The target was a response regulator transcription factor from Bacteroidota.

Target sequence: MNEPQITVALADDHTILREGLIRIISNFPGVVVVADANDGKALVDRIGKLETLPDIVLIDVNMPTMDGYTTARELKRRWPELRILALSMYEHEENIIKMLRSGANGYVLKNIKPAELQNAIRHLKYNEFYYSDIVTGRLLNMVYQEEDTEPLTDRELEFLKYCCMEKTYKEIAELMHLSPRTIDGYRDALFKKLNITSRVGLAIFAIRIGAHVV

Starting binder sequence: MSEAELRARFLRNLIDRLRRKKARLEDRIARNGGSDQSEDDAVLVQVLEFVIPKTERELEAAERAQ

Computed backbone of the complex, before any changes:
């Protein structure tokens, strides 16, 4: 009872999910939910009635009446210091960028585990930004795309995933239904495209961009 | 070369590439300010400002392991 409280407000149009999130978040040590709403407009109004601003606002991106993008913009217009964590089903770069442009300080996917959500909330209390590893990987793929270079293909990403495993290139070829010569081609092309000189480098890069998923 | 040495070399190269990309995006924003592309570029710069220090800490850890 002598720890500083992290205060959270949240909006989600799905009542069962919203109530479940409140229970999960309320069980985090030192975290309390101070407001919730089923849409963005109601959330903005409720935050405006609080004596002090919440530390973190958790916003579902896909709300029907006032969507998460509009809600984030309005919150930042009224309270520029407010820290906004987007919670979304969407992992495509366009959706992530749009939410960040709207003022979100962090973006996590709705399948986030409770321990990671706790870490995100605590991180945003003391730091301006938080991105999950998957979200970081999606955005970094855009950063690596030069105007005159090709993006990483699905086959290249699959190859990179296997490079993280204890498998020989021959075994990778078998898993991908490709010849060993074709796998050598993927390796050599990725060495050149990514300016990497070893399989260890490919594995580290794959982990960095989230290509190695459980 | 040890695994720690290979990791450190990779991370140094990665940091250098990320810094150069950030600089290119910042220059493009200065040339094209106010456009939708410029706003997307600003978000990517913000992401790089998050990622570069994280990668620098990983490099420091890899260098200590050498």
């Amino acid at each position: 009872m002598n720890e500083p409280q992290i205060t959270v407000a949240l909006a989600d149009d799905h009542t069962i999910l919203r109530e479940g999130l409140i229970r999960i978040i309320s069980n985090f040590p030192g975290v309390v939910v101070v407001a919730d709403a089923n849409d963005g407009k109601a959330l903005v109004d409720r935050i405006g009635k609080l004596e002090t601003l919440p530390d973190i606002v958790l916003i579902d991106v896909n709300m029907p009446t006032m969507d998460g993008y509009t809600t984030a913009r309005e919150l930042k217009r009224r309270w520029p210091e407010l820290r906004i964590l987007a919670l979304s089903m969407y992992e495509h770069e366009e959706n992530i960028i749009k939410m960040l442009r709207s003022g979100a300080n962090g973006y996590v996917l709705k399948n986030i585990k409770p321990a990671e959500l706790q870490n995100a909330i605590r991180h945003l209390k003391y730091n301006e930004f938080y991105y999950s590893d998957i979200v970081t990987g999606r955005l970094l793929n855009m950063v690596y795309q030069e105007e005159d270079t090709e993006p990483l293909t699905d086959r290249e990403l699959e190859f990179l995933k296997y490079c993280c495993m204890e498998k020989t290139y021959k075994e990778i070829a078998e898993l991908m239904h490709l010849s060993p010569r074709t796998i050598d081609g993927y390796r050599d092309a990725l060495f050149k495209k990514l300016n990497i000189t070893s399989r260890v480098g490919l594995a580290i890069f794959a982990i960095r961009i989230g290509a190695h998923v459980v | 070369m040890s695994e720690a040495e290979l990791r450190a070399r990779f991370l140094r190269n990665l940091i250098d590439r990320l810094r150069r990309k950030k600089a290119r995006l910042e220059d493009r924003i200065a040339r094209n300010g106010g456009s939708d592309q410029s706003e997307d570029d600003a978000v990517l710069v913000q992401v790089l400002e998050f990622v570069i220090p994280k990668t620098e800490r990983e490099l420091e850890a890899a260098e200590r392991a050498q």

All structures were modelled, and every effect on binding was a prediction drawn from them rather than a measurement.

In trial 1, D40L and L48Q gave a design predicted to be a poorer binder than the starting baseline. Binder Asp40 had lain against target Ile97 and formed a salt bridge with Arg101, while binder Leu48 had touched target Val143. The variant could not be placed reliably on the target. Losing the charge pair or making a hydrophobic contact polar could each have contributed.

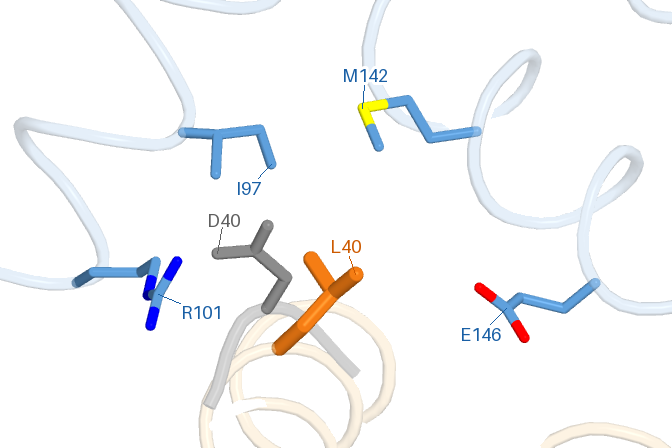
D40L with target Ile97, Arg101, Met142 and Glu146; in close-ups the old side chain is gray, the new one orange and the target's residues blue. The close-ups each come from a single predicted structure, whose polar contacts are dashed; the description keeps to bonds found in a majority of the models.

Applied to the baseline in trial 2, F10L and F50L disfavored predicted binding. Binder Phe10 had rested on target Ile196, Ile204 and Phe205, and binder Phe50 on target Phe129, Tyr130 and Tyr131. No dependable bound arrangement emerged. Leucine kept both positions hydrophobic, which suggested that at least one needed the size or flat face of a ring.

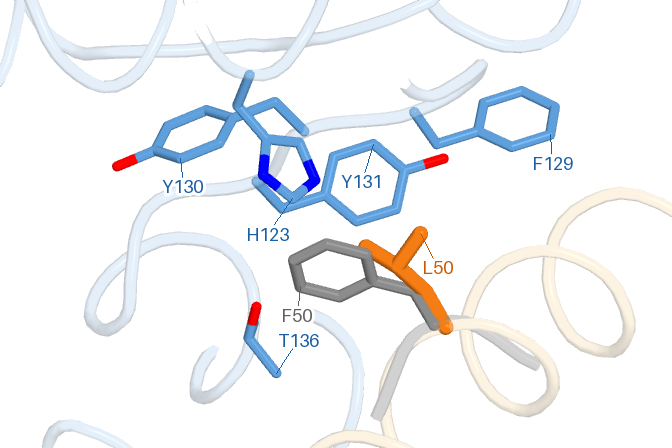
F50L near target Phe129, Tyr130 and Tyr131.

The variant in trial 3, L11D with L18Y, roughly matched the baseline in predicted affinity. Both leucines, on the binder's first helix, had only grazed the target. The new Asp11 formed a salt bridge with target Arg208, and Tyr18 settled against target Leu140, although binder Phe50 left target Tyr130. The added contacts brought no net benefit, and neither replacement was kept.

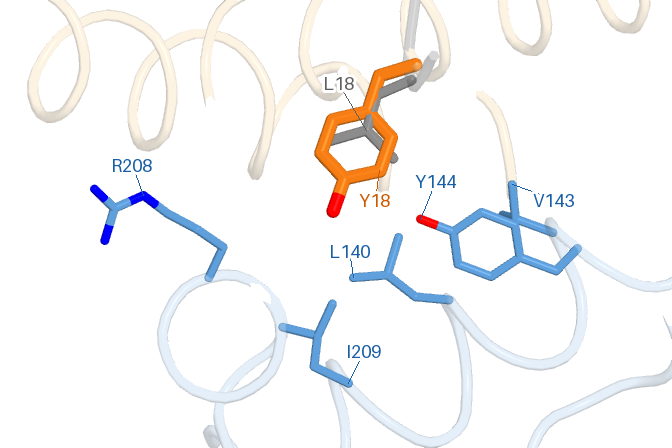
L18Y near target Leu140, Val143, Tyr144 and Arg208.

In trial 4, V47F was predicted to make the design bind far better. Val47, on the binder's second helix, had reached target Tyr131 and Leu139. Phenylalanine retained these and extended to target Thr136, Leu140 and Val143, apparently filling a largely hydrophobic hollow that valine had left partly empty. The gain came despite lost salt bridges from binder Asp36 to target Arg101 and from binder Lys54 to target Asp133. This variant became the baseline.

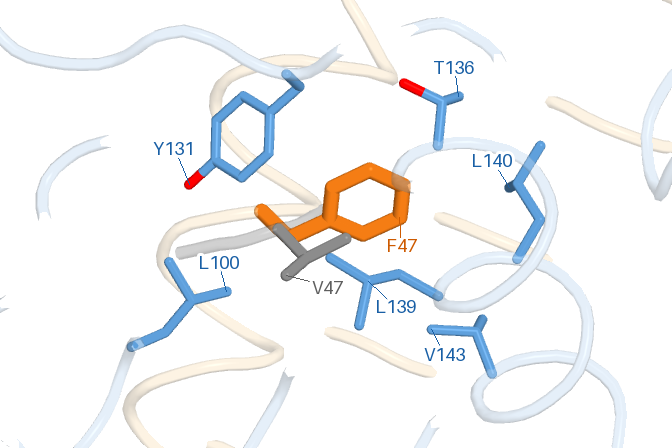
V47F among target Tyr131, Thr136, Leu139, Leu140 and Val143.

With L14A, D40T, Q46E and E58F, the design in trial 5 was expected to be a poorer binder than the baseline. Alanine gave up the contacts of binder Leu14 with target Tyr144 and Arg208. The replacements at binder positions 40 and 58 removed salt bridges to target Arg101 and Arg208, respectively, and binder Glu46 lacked glutamine's hydrogen bond to target Tyr131. Every replacement surrendered something, so none could be blamed alone.

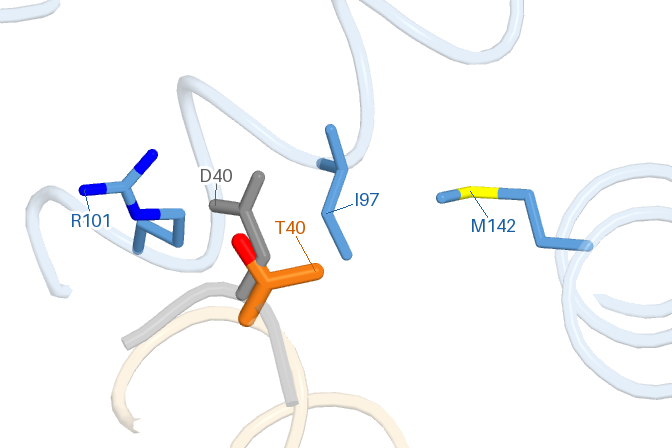
D40T beside target Ile97, Arg101 and Met142.

Introduced together in trial 6, L18E, R24Q, D40M and Q46F strongly disfavored modelled binding. The binder's position became uncertain, leaving only the old contacts to interpret. Methionine could not reproduce the salt bridge from binder Asp40 to target Arg101, nor phenylalanine the hydrogen bond from binder Gln46 to target Tyr131. Binder Glu18 may also have brought a charge too near the target's nonpolar Leu140 and Val143.

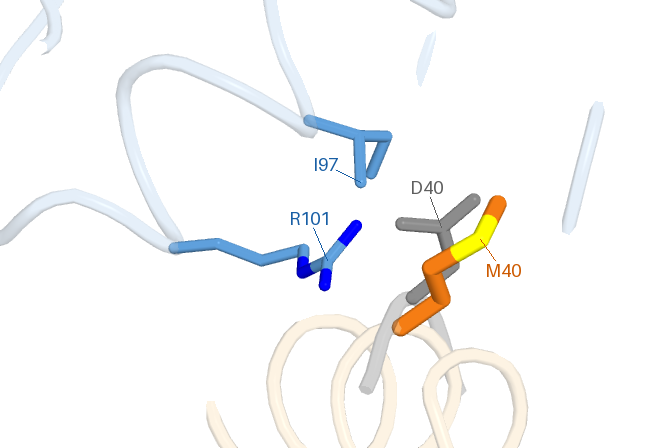
D40M beside target Ile97 and Arg101.

The R17Q variant of trial 7 showed little change in predicted affinity and was not retained. Binder Arg17 had leaned on target Tyr144 and Leu194 and donated a hydrogen bond to the latter's backbone. Glutamine lost the packing but preserved the bond, while binder Lys21 picked up target Tyr144. A positive charge at binder position 17 therefore seemed dispensable in this design.

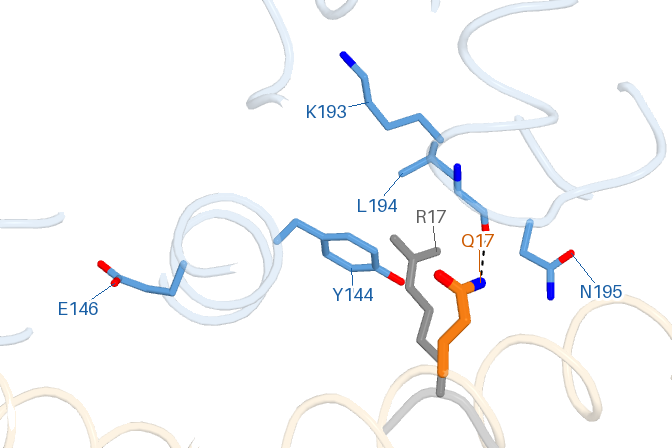
R17Q near target Tyr144, Glu146 and Leu194.

In trial 8, L44I and E58A were predicted to make the design bind much worse. Binder Leu44 had sat against target Ile97, whereas isoleucine, which branches closer to the backbone, merely brushed target Val143. Alanine at binder position 58 abolished the salt bridge to target Arg208, and binder Phe10 also lost contact with that arginine. The altered shape, the missing charge or both could have been responsible.

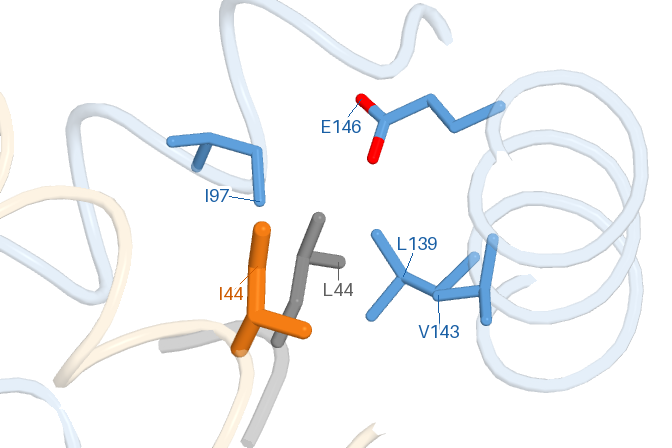
L44I near target Ile97, Leu139, Val143 and Glu146.

Trial 9 placed R17H and F47S in the binder, which was then expected to bind far more poorly than the baseline. No trustworthy complex was obtained. Small, polar serine could hardly have covered the target surface around Leu139, Leu140 and Val143 as binder Phe47 had. That was the likelier cause, since binder position 17 had tolerated glutamine, although histidine was not tested alone.

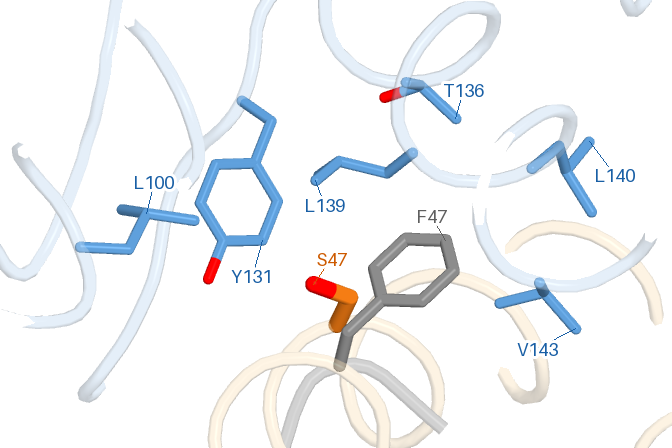
F47S among target Tyr131, Thr136, Leu139, Leu140 and Val143.

Applied to the baseline in trial 10, R7P and F10Y worked against predicted binding. Binder Pro7 still touched target Ile204, as arginine had, but proline lacks the backbone hydrogen bond donor that supports a helix. Binder Tyr10 kept target Ile196, Ile204 and Phe205 while losing Gly201 and Arg208. A strained first helix and a hydroxyl ill suited to this nonpolar patch were both plausible explanations.

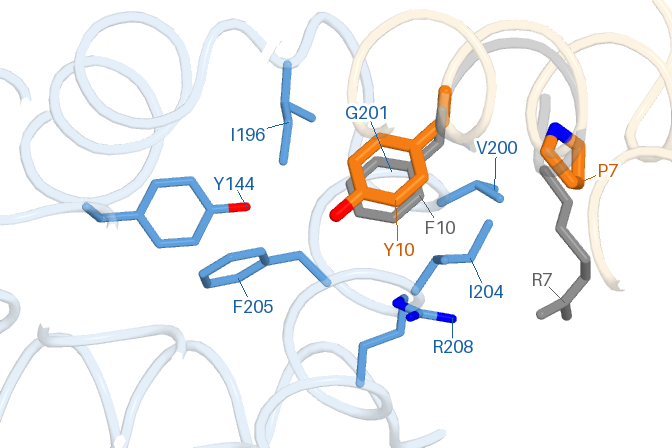
F10Y and R7P near target Ile196, Gly201, Ile204, Phe205 and Arg208.

The variant in trial 11, R24K with F47V, showed a large loss of predicted affinity. Binder position 24 made no lasting target contact before or after. Valine at binder position 47 again reached only target Tyr131 and Leu139, relinquishing Thr136, Leu140 and Val143. This reversal of trial 4 supported the inference that the hollow needed a larger hydrophobic side chain.

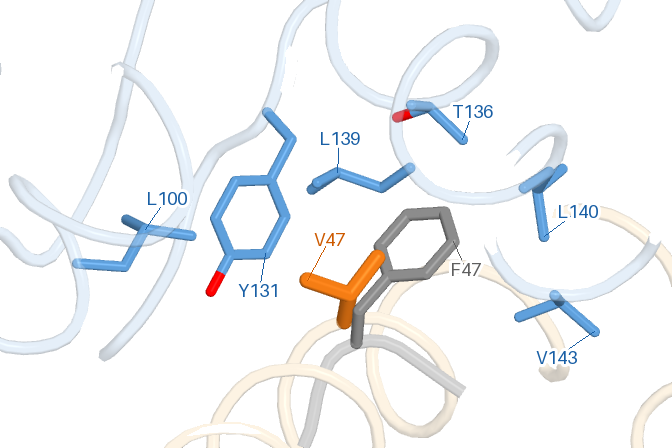
F47V among target Tyr131, Thr136, Leu139, Leu140 and Val143.

In trial 12, L25Y and Q46N were predicted to make the design bind better, and both entered the baseline. Binder Leu25 had made no consistent contact, and tyrosine only skimmed target Val143 and Glu147. The shorter Asn46 stayed on target Phe129 but lost the hydrogen bond to Tyr131. These local changes explained little. The benefit may have come from a subtle reseating, since binder Leu18 now met target Leu140 and the backbone of binder Phe47 gained a hydrogen bond to target Tyr131.

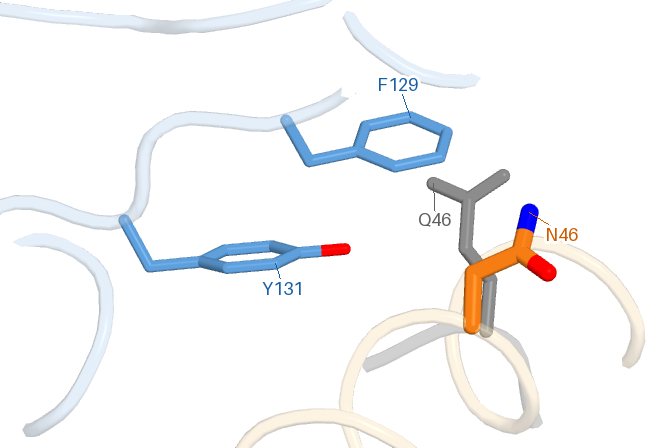
Q46N beside target Phe129 and Tyr131.

With R7A, L11Y, R24F and D40T, the design in trial 13 was expected to be a better binder than the baseline. Binder Ala7 largely withdrew from target Ile204, but binder Tyr11 now lay against it. Binder Phe24 rested on target Glu147, where arginine had paired with target Glu146. Binder Thr40 only brushed target Ile97 and Arg101, while binder Asp36 took up a salt bridge to that arginine, perhaps compensating. Binder Tyr25 also closed on target Val143. Added aromatic packing may have helped, but no replacement was isolated, and all four were carried forward.

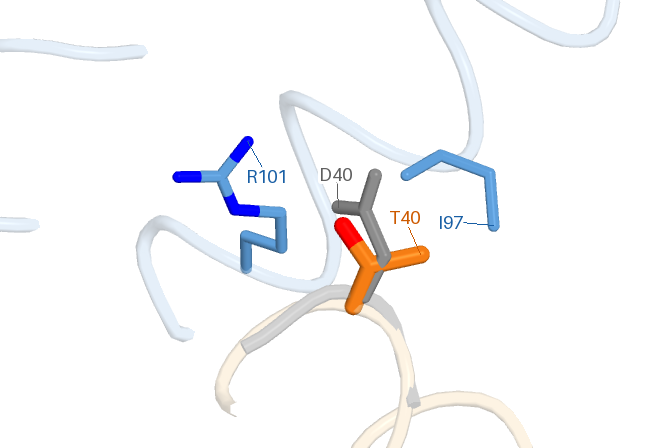
D40T beside target Ile97 and Arg101.

Applied to this new baseline in trial 14, L18Y disfavored predicted binding. The tyrosine kept leucine's contact with target Leu140 and added a hydrogen bond to Arg208. Elsewhere, binder Arg17 lost its salt bridge to target Glu146, binder Lys21 its hydrogen bond to the backbone of target Gln145, and binder Tyr25 its hold on target Val143. The larger ring may have shifted the first helix, a cost that the earlier design, which also carried L11D, apparently escaped or offset in trial 3.

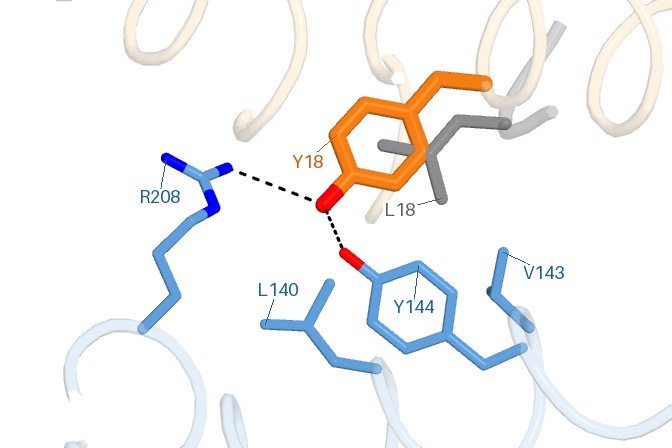
L18Y near target Leu140, Val143, Tyr144 and Arg208.

The E39L variant of trial 15 was about level with the baseline in predicted affinity and was not adopted. Binder Glu39 had both lain along target Arg101 and formed a salt bridge with it, whereas leucine kept only the packing. The charge may have been expendable because binder Asp36 still paired with the same arginine.

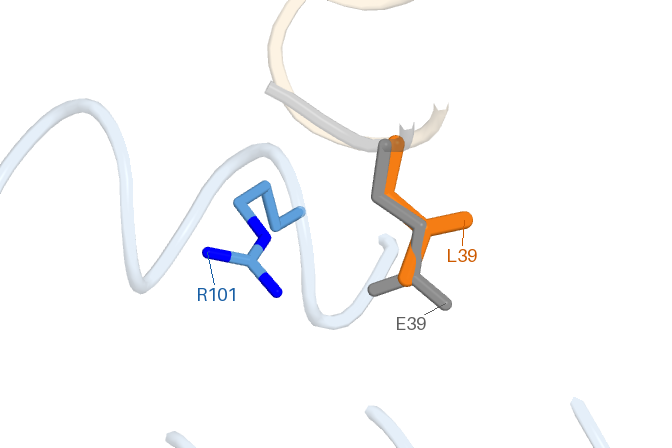
E39L beside target Arg101.

In trial 16, Y11I, L14I, D36E and F50L were predicted to make the design bind worse. Binder Ile11 lost the tyrosine's contact with target Ile204, and binder Ile14 touched target Arg208 instead of Tyr144. Binder Glu36 and Leu50 retained their target partners, Arg101 and Tyr131. The contacts thus pointed toward the replacements on the first helix, although a cost from losing the ring at binder position 50 remained possible.

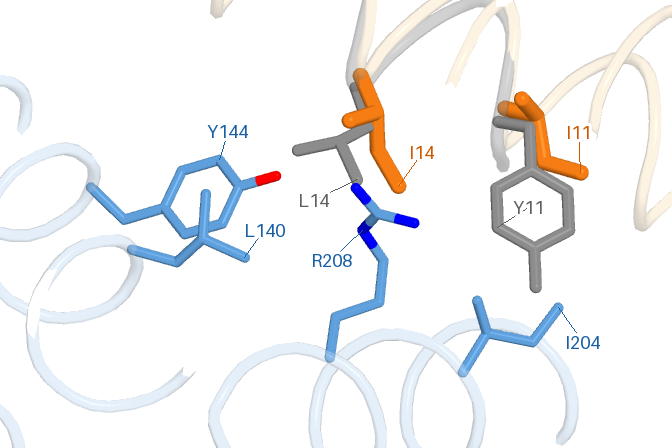
L14I and Y11I near target Leu140, Tyr144, Ile204 and Arg208.

In trial 17, L14D, F47W, L48I and F50L gave a design predicted to be a far poorer binder than the baseline. Binder Asp14 gained a hydrogen bond to target Tyr144 and a salt bridge to Arg208, and binder Trp47 touched the same residues as phenylalanine. Binder Ile48 met target Val143, and binder Leu50 added target Phe129. However, binder position 47 lost its backbone hydrogen bond to target Tyr131, and binder Arg17 lost its polar links to target Tyr144 and Glu146. The contacts alone did not explain so large a decline; crowding by tryptophan or partial burial of aspartate may have contributed.

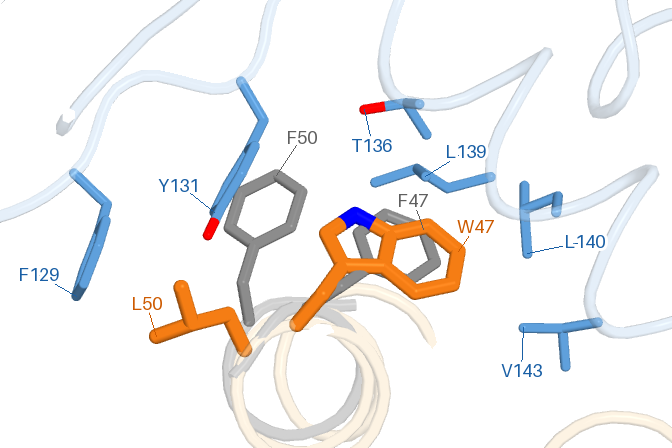
F47W and F50L among target Phe129, Tyr131, Thr136, Leu139, Leu140 and Val143.

The best design overall came from trial 13. It carried R7A, L11Y, R24F, L25Y, D40T, Q46N and V47F, and was predicted to bind far better than the start, with a confidently modelled interface.

Final binder sequence: MSEAELAARFYRNLIDRLRRKKAFYEDRIARNGGSDQSETDAVLVNFLEFVIPKTERELEAAERAQ

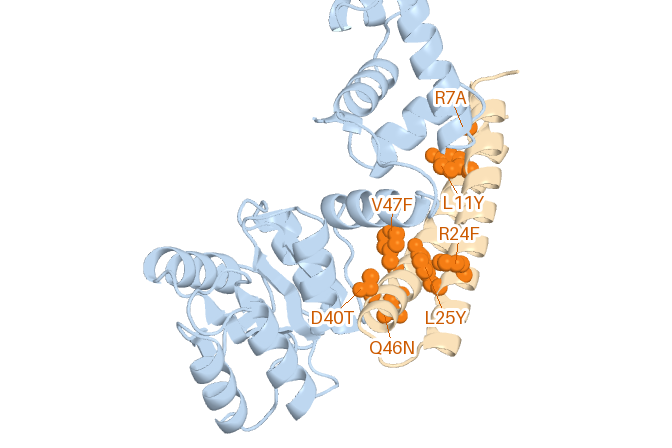
The final complex, with the target pale blue, the binder pale orange and the side chains that differ from the start as orange spheres.

The predictions most clearly favored phenylalanine at binder position 47, against target Tyr131, Thr136, Leu139, Leu140 and Val143. They also preferred leucine to tyrosine at binder position 18 in the final design. Less direct evidence, from combined replacements, supported binder Phe10 and Tyr11 on the hydrophobic patch around target Ile204, Leu14 on target Tyr144, and Phe50 on target Tyr131. It likewise supported binder Leu44 and Tyr25 by target Val143, Phe24 by target Glu147, and Asn46 by target Phe129.

Around this core, the favored designs kept acidic partners for the target's arginines: binder Glu58 for Arg208, and binder Asp36 or a nearby acid for Arg101. The predictions argued against a small side chain at binder position 47, and more tentatively against tryptophan there, proline in the first helix, and polar or beta-branched substitutes for the interface leucines. An added hydrogen bond or salt bridge did not by itself ensure better predicted binding; the clearest gain came from fitting a hydrophobic side chain to the space available.